Target, a MarR-family transcriptional regulator from Lachnoclostridium: MESFLVNFIKMDKLYLQTCHEVVCDYDLTRNEVICLLFLQNNKPLDSAKDIVQYRKISKGLVAKSVESLIDSGYLTVIKDALDSRILHLHPTKECEPILIKLAKARDEFHNYLMAGISEEDQLLLDKISQQMITNLEGMIS

Starting nanobody (VHH): DVQLQASGGGSVQAGGSLRLSCVASQNISSFVFTGWYRQVPGSQRERVALIVFKLPDFAGSVEGRFTISRDNAKNSIYLQMNNLKPEDSAVYYCRAFGFNDYWGQGTQVTVSS

Modelled complex:
């Protein structure tokens, strides 16, 4: 049990470090990289509210990171048609080289992580992890 | 503990080439990140080239001129530097890191105009 949670923490830290290293020339903070990774990996979720909910970064740090990414020309924002407090974030063409590097890093990390694990066991791992999330959501909601 | 030994530095005319080598005392394939950094006096170390798992990644200033490779059987990392410029003059350090972080001793590269 304890080693299981520690292992997930280690995997997440190394994944984020991998992503940060492949884009280090773009002068991005770790939180800015996390925001871009979220937008790339969690479509159709695309708002600052979504990033706060899913990545456990404070509202202030997300807002600061989003503002910096907009100022650098990497994101644009569109207000939601029904609720003007919701900001939809769209990566720009200028961001494309960064996203390509992040996607390659993600794919390579995944291949390395899953090496020696059968397709059946990978599907089982996905099913088990989804059940764990469902259990926790049932307790909260 | 891992020891990294860098070699292959030297003096070369602008437009020339050098090949740097770094030999690790332990299995280099156990590191997520392996590659080369450089430092000019008065500056911080900067990344030159890094192998992230199997993917090479280069600083913009050296892209197209430098190549990086790793030979797991020899526990070695290589930096091939072509079309060298005076601005490439620096002490070059190899590094292997991920969960742990190890640096080699530097090797001087000097490019004269």

The site lay on target helices, spanning K10 to D25 and K101 to Y112. Binder V32, F33, F97 and F99 covered the target's K10 to E21 stretch, while CDR2 residues V52 to L55 reached across target T18, V22, K104, E108, F109 and Y112. Salt bridges joined binder R47 to target D25 and binder D57 to target K101.

Numbering is sequential along each chain and follows no antibody scheme. The structures and binding effects described here may be plausible, but all were computed and none measured.

The first mutant, F53->Q with D57->H, ranked far lower than the starting design. In CDR2, F53 had rested against target T18, E108, F109 and Y112, and D57 had paired with target K101. The mutant could not be placed reliably on the target. Giving up an aromatic surface and a charge pair together may have been too costly.

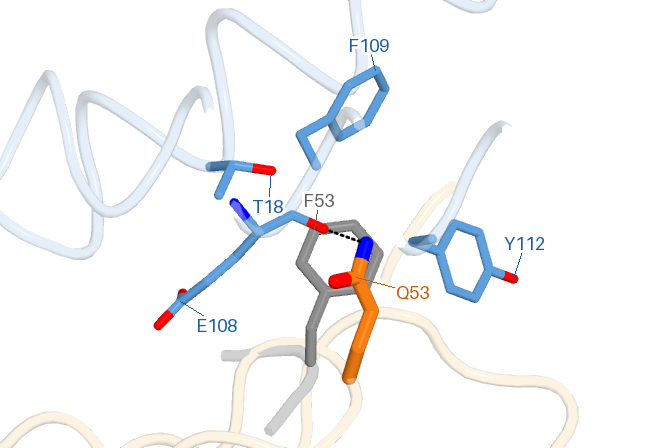
F53->Q near target T18, E108, F109 and Y112, with the old side chain gray, the new one orange and target residues blue. Throughout, dashed lines are the polar contacts of just the one model drawn; the description keeps to bonds found in a majority of the models.

Pairing F33->Y with F53->G sent computed binding sharply down. F33 in CDR1 had lain along target L14, Q17, T18 and E21. Tyrosine added a hydroxyl there, while glycine removed the CDR2 ring entirely. No dependable pose emerged, so the effects could not be separated.

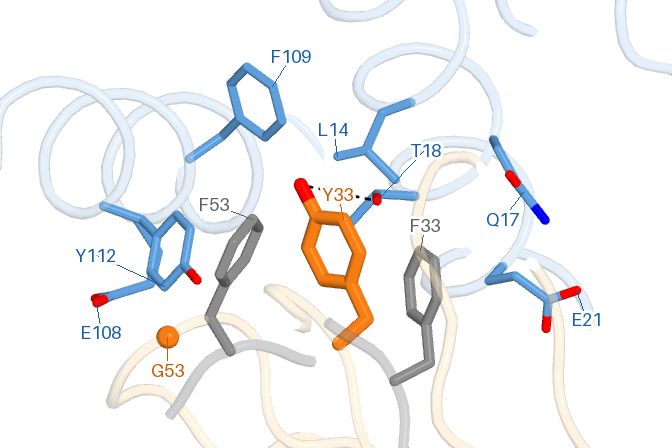
F33->Y and F53->G beside target L14, Q17, T18, E21, E108, F109 and Y112.

With S29->F and V32->Y, both in CDR1, the design ranked far lower. S29 had only grazed target Y112, and V32 had sat against target L14. Both replacements put large rings where small side chains had been. The loop may have struggled to fit them, though the model was too uncertain to show this.

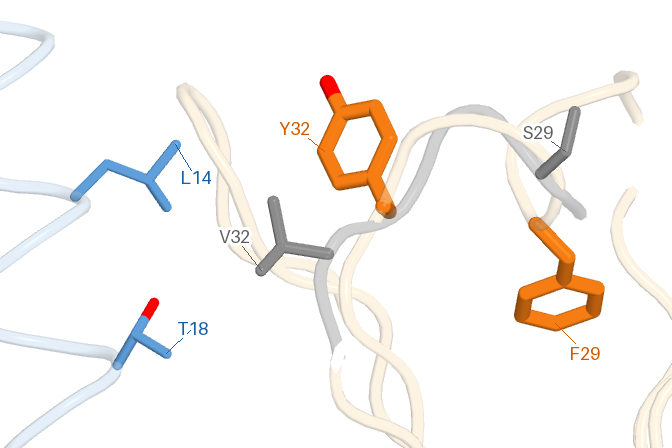
V32->Y and S29->F, shown with target L14 and T18.

The CDR2 replacements V52->L and K54->Y left the ranking about level. V52 had touched target V22, whereas leucine reached target T18, A105 and E108. Y54 kept little of the lysine's contact with target E108. Elsewhere, binder V32 gained target T18 and F109, and binder Y37 hydrogen-bonded to target E21, but binder F33 and F97 lost target Q17 and E21, respectively. Gains and losses may have cancelled, and the starting design remained the current lead.

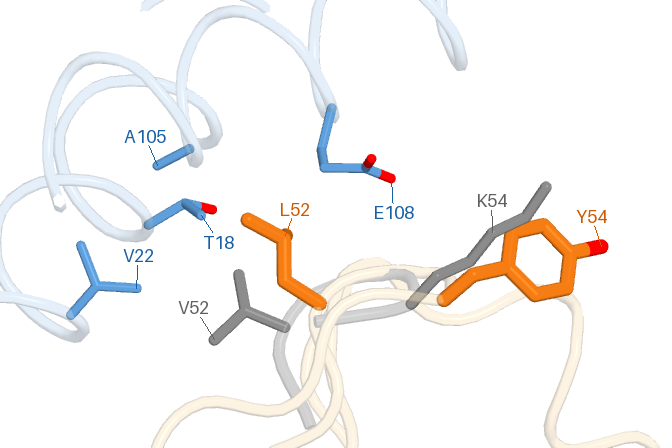
V52->L and K54->Y among target T18, V22, A105 and E108.

A mutant combining V32->D, F33->R and F53->V ranked far lower. The original side chains had formed a nonpolar cover over target L14, T18, F109 and their neighbours. No trustworthy pose was found. Charged groups are costly to bury, which offered a likely explanation, although the smaller residue at binder position 53 could also have contributed.

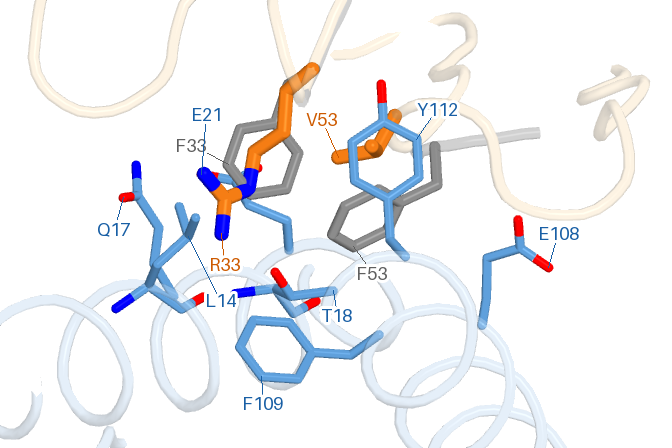
F33->R and F53->V laid onto the earlier design's pose, near target L14, T18, E21, F109 and Y112.

When A59->K in CDR2 accompanied F97->H and G98->Q in CDR3, computed binding went down. F97 had leaned on target E21, while A59 had only brushed target D25, and G98 target L14 and Q17. Lysine could in principle pair with that aspartate, but the mutant's placement was too uncertain to support this or to explain the decline.

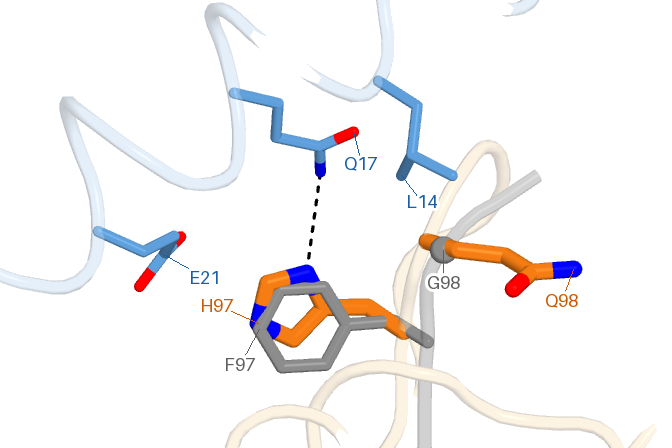
F97->H and G98->Q beside target L14, Q17 and E21.

S29->F together with F97->M ranked far below the current lead. This added a ring at the CDR1 fringe, near target Y112, and exchanged the CDR3 ring against target E21 for a flexible chain. Both new residues were hydrophobic, so that property alone was evidently not enough. Without a settled pose, the cause stayed open.

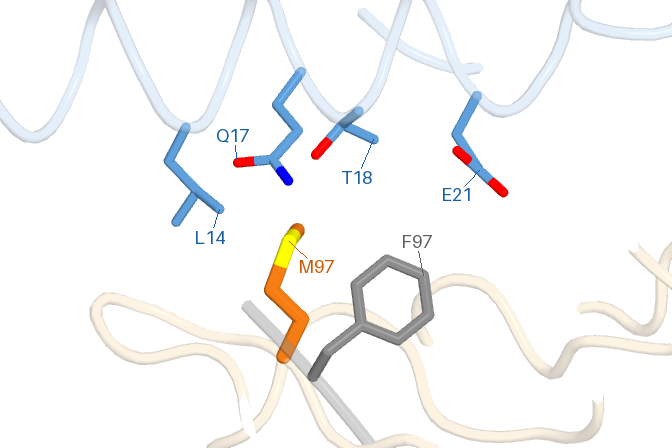
F97->M with target L14, Q17, T18 and E21.

In CDR3, G98->E and F99->I took computed binding down steeply. F99 had rested on target K10 and L14, with G98 at the margin of the interface. The mutant gave no reliable structure. Glutamate may have restricted a loop that relied on glycine's flexibility, or branched isoleucine may have matched the surface less well than a flat ring.

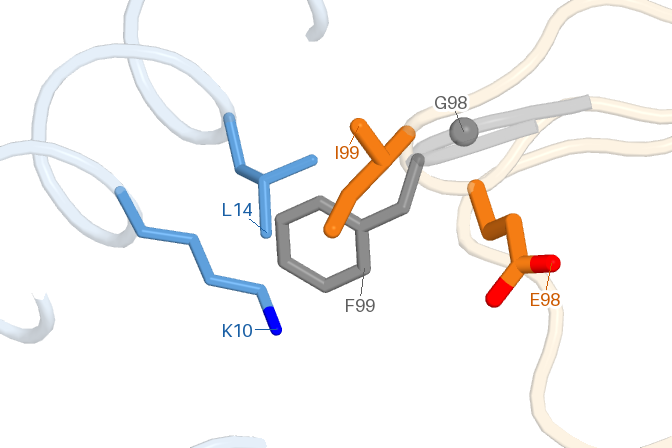
F99->I and G98->E near target K10 and L14.

The mutant carrying F53->R and G98->T ranked about the same as the current lead. R53 gave up the ring's contacts with target T18 and F109, but formed a salt bridge with target E108 and lay against target N111 and Y112. T98 made only glancing contact. Binder V32 picked up target T18 and F109, and binder S30 gained a backbone hydrogen bond to target Y112, while some packing on target Q17, E21 and V22 disappeared. The ring at binder position 53 thus appeared replaceable, but neither replacement was kept.

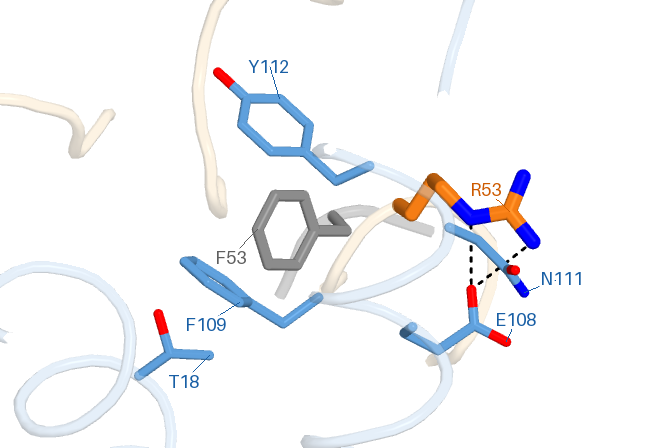
F53->R among target T18, E108, F109, N111 and Y112.

Combining F33->S, D57->E and F99->L lowered computed binding. The binder gave up the ring over target L14, Q17, T18 and E21, as well as the ring over target K10 and L14. Glutamate preserved the charge that had paired with target K101 but lengthened its reach. The pose was uncertain, and no single replacement could be blamed.

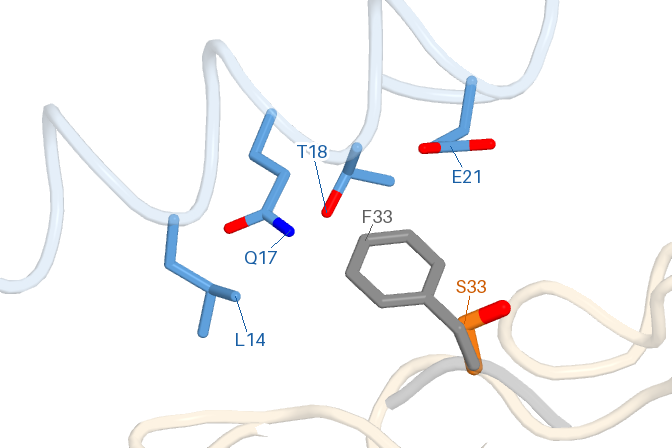
F33->S beside target L14, Q17, T18 and E21.

V32->F with F58->L made no appreciable difference to the ranking. F32 touched target L14 as valine had, showing that this CDR1 position could hold a ring. In CDR2, L58 lost the faint contact F58 had made with target D25. Binder L50 took over from F33 in packing against target E21, and binder L55 lost target E108. The current lead stayed unchanged.

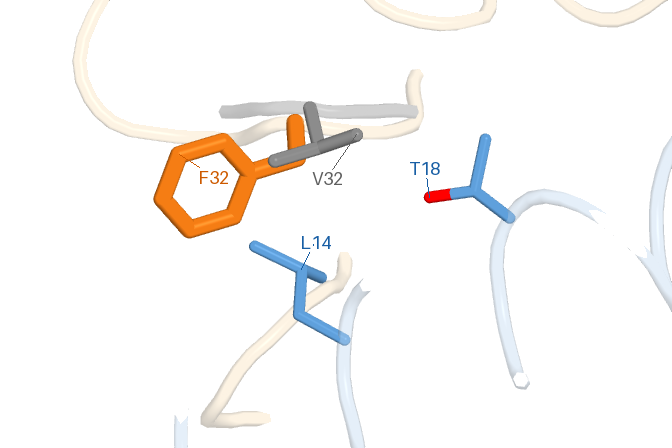
V32->F next to target L14 and T18.

After V32->T, F97->Y and G98->D, the design ranked lower. Each replacement added polarity: a hydroxyl where V32 had met target L14, another on the ring that had met target E21, and a carboxylate near target L14 and Q17. Stripping water from these groups may have been unfavorable, but no firm pose was available to confirm it.

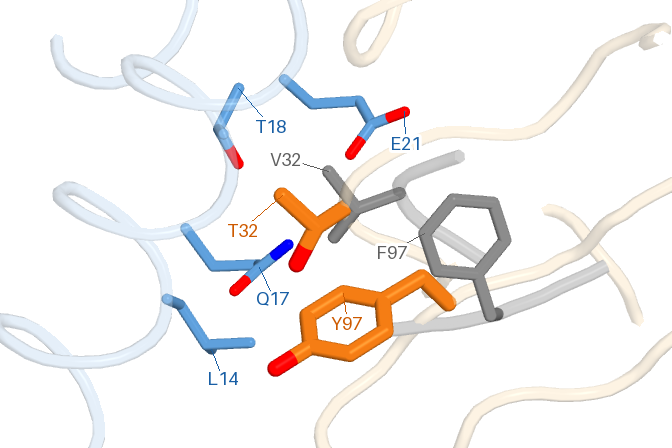
F97->Y and V32->T with target L14, Q17, T18 and E21.

The CDR2 replacements F53->G, F58->Y and A59->R together ranked higher, and this mutant became the current lead. Where alanine had scarcely reached target D25, R59 packed against it and formed a salt bridge. Y58 only skimmed target D25 and K101, and G53 kept just a trace of contact with target E108.

Binder V32 shifted from target L14 to T18 and F109, which the removed ring had covered, and binder S30 gained a backbone hydrogen bond to target Y112. Binder F33 lost target Q17, and binder V52 lost target V22. The new charge pair and the CDR1 adjustment were both plausible sources of the gain, but neither was isolated.

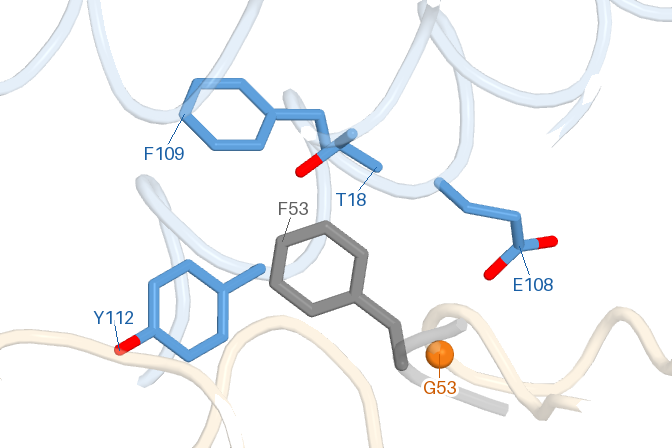
F53->G beside target T18, E108, F109 and Y112.

On that new background, F33->S and F97->P left computed binding essentially unchanged. Serine traded the ring's packing on target T18 and E21 for a hydrogen bond to that glutamate. P97 also met target E21, whereas F97 in the current lead lay on target L14 and Q17. Among other shifts, binder R70 replaced S30 in hydrogen-bonding to target Y112, and binder L50 and F99 gained target V22 and K13, respectively. These contacts may have compensated for the lost rings. The pair was not carried forward.

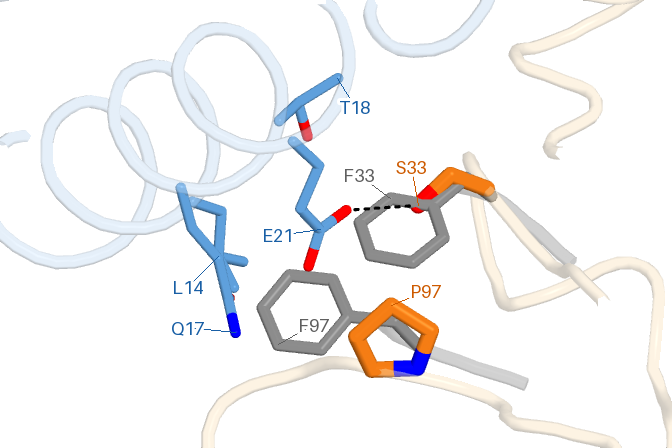
F97->P and F33->S near target L14, Q17, T18 and E21.

With V52->L and L55->M in CDR2, computed binding went up, and both joined the current lead. L52 retained valine's contacts with target T18 and E108 and added target A105. M55 kept target K104 and E108 while reaching target V22. The longer nonpolar chains seemed to fill the space between the two helical stretches better. Since V52->L had earlier been neutral alongside K54->Y, leucine alone could not take the credit.

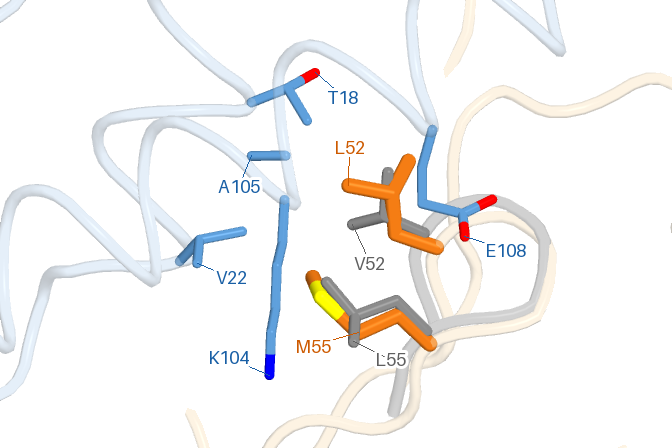
V52->L and L55->M among target T18, V22, K104, A105 and E108.

A mutant with F31->R and L52->Q ranked far lower. F31 in CDR1 had made only light contact with target Y112, but L52 had nestled against target T18, A105 and E108. A polar amide probably suited that spot poorly, and arginine may also have disturbed CDR1. The modelled complex was too uncertain to distinguish these possibilities.

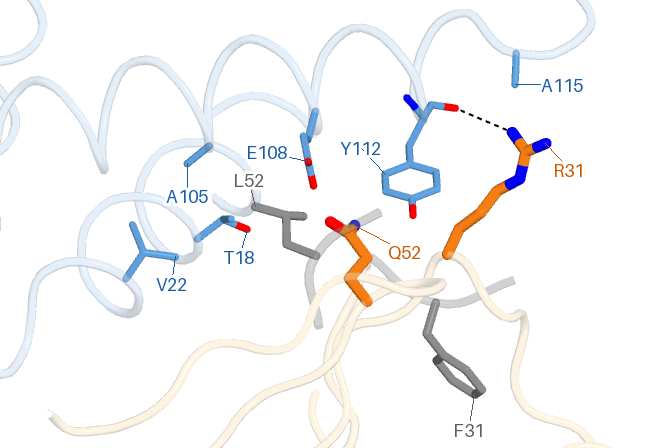
L52->Q and F31->R with target T18, V22, A105, E108, Y112 and A115.

F33->T plus Y58->R brought computed binding far down. F33 had covered target T18 and E21, while Y58 had hardly met target D25. There was no convincing pose to inspect. Because serine had been tolerated at binder position 33 alongside F97->P, loss of that ring was not a sufficient explanation by itself.

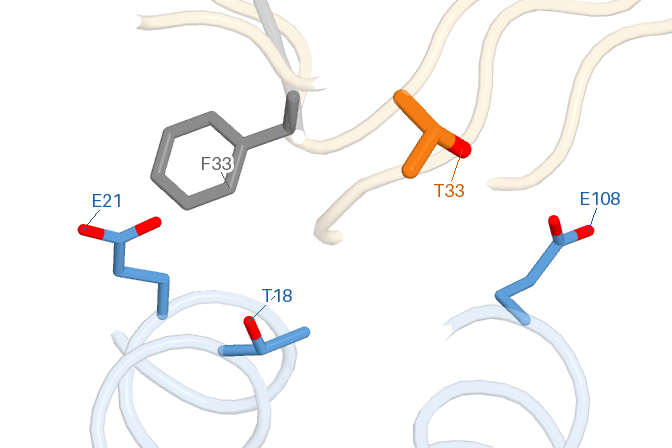
F33->T near target T18, E21 and E108.

The pairing of V32->I and R59->V ranked higher and became the current lead. In CDR1, isoleucine held valine's contacts with target T18, F109 and Y112 and, being larger, also reached target L14. V59 still rested against target D25, although the salt bridges to it from binder R59 and R47 were both lost. R47 gained a hydrogen bond to the backbone of target V22, and binder L50 packed against that valine. Fuller nonpolar packing may have outweighed the lost charge pairs.

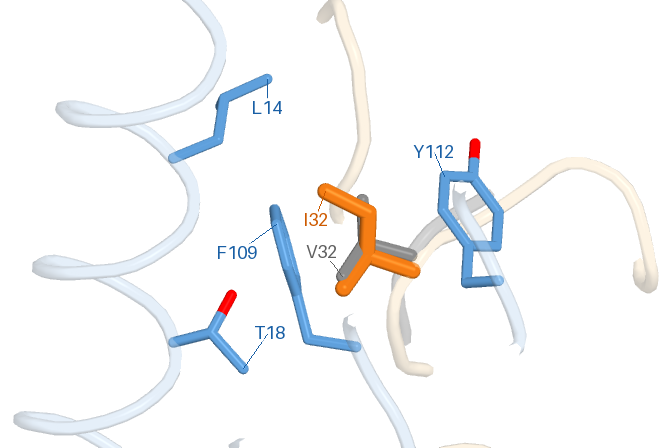
V32->I among target L14, T18, F109 and Y112.

That mutant was the best overall and ranked far higher than the start, with a confidently predicted interface. It carried V32->I, V52->L, F53->G, L55->M, F58->Y and A59->V, the last by way of arginine.

Final nanobody: DVQLQASGGGSVQAGGSLRLSCVASQNISSFIFTGWYRQVPGSQRERVALILGKMPDYVGSVEGRFTISRDNAKNSIYLQMNNLKPEDSAVYYCRAFGFNDYWGQGTQVTVSS

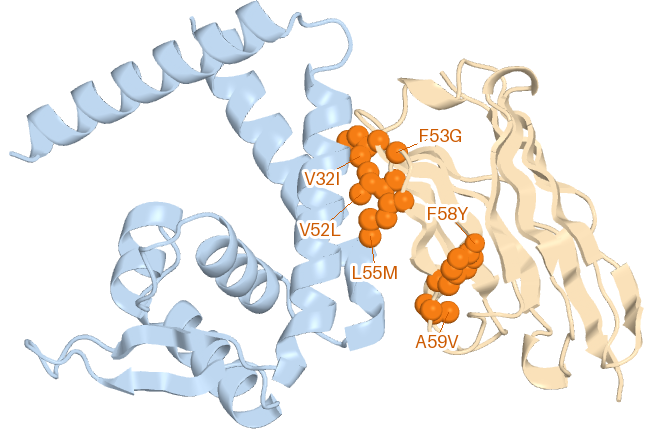
The whole final complex, with the target pale blue, the binder pale orange and side chains that differ from the start as orange spheres.

The predictions favored a nonpolar centre over target L14, T18, A105 and F109, supplied by isoleucine at binder position 32 and leucine at 52. Methionine suited binder position 55, ending against target K101 and K104. Binder F33 covered target T18 and E21, binder F97 target L14 and Q17, and binder F99 target K10, although the rings at 33 and 97 could be exchanged together for serine and proline. Binder position 53 needed no ring in the mutants where residue 32 took over target T18 and F109.

Around that centre, the predictions favored polar partners. Target E21 took a hydrogen bond from binder Y37 and a salt bridge from binder R95, and target K101 paired with binder D57. Binder R47 held the target backbone at E21 and V22, while backbone hydrogen bonds linked binder S30, K54 and G60 to target Y112, E108 and D25, respectively. At binder position 59, valine packing on target D25 served without a salt bridge.

The predictions disfavored mutants with polar or charged residues at binder positions 32 or 52, phenylalanine at 29, an acid at 98, or any tested replacement of D57 or F99. All of these came with other replacements, so they marked risks to avoid rather than proven individual causes.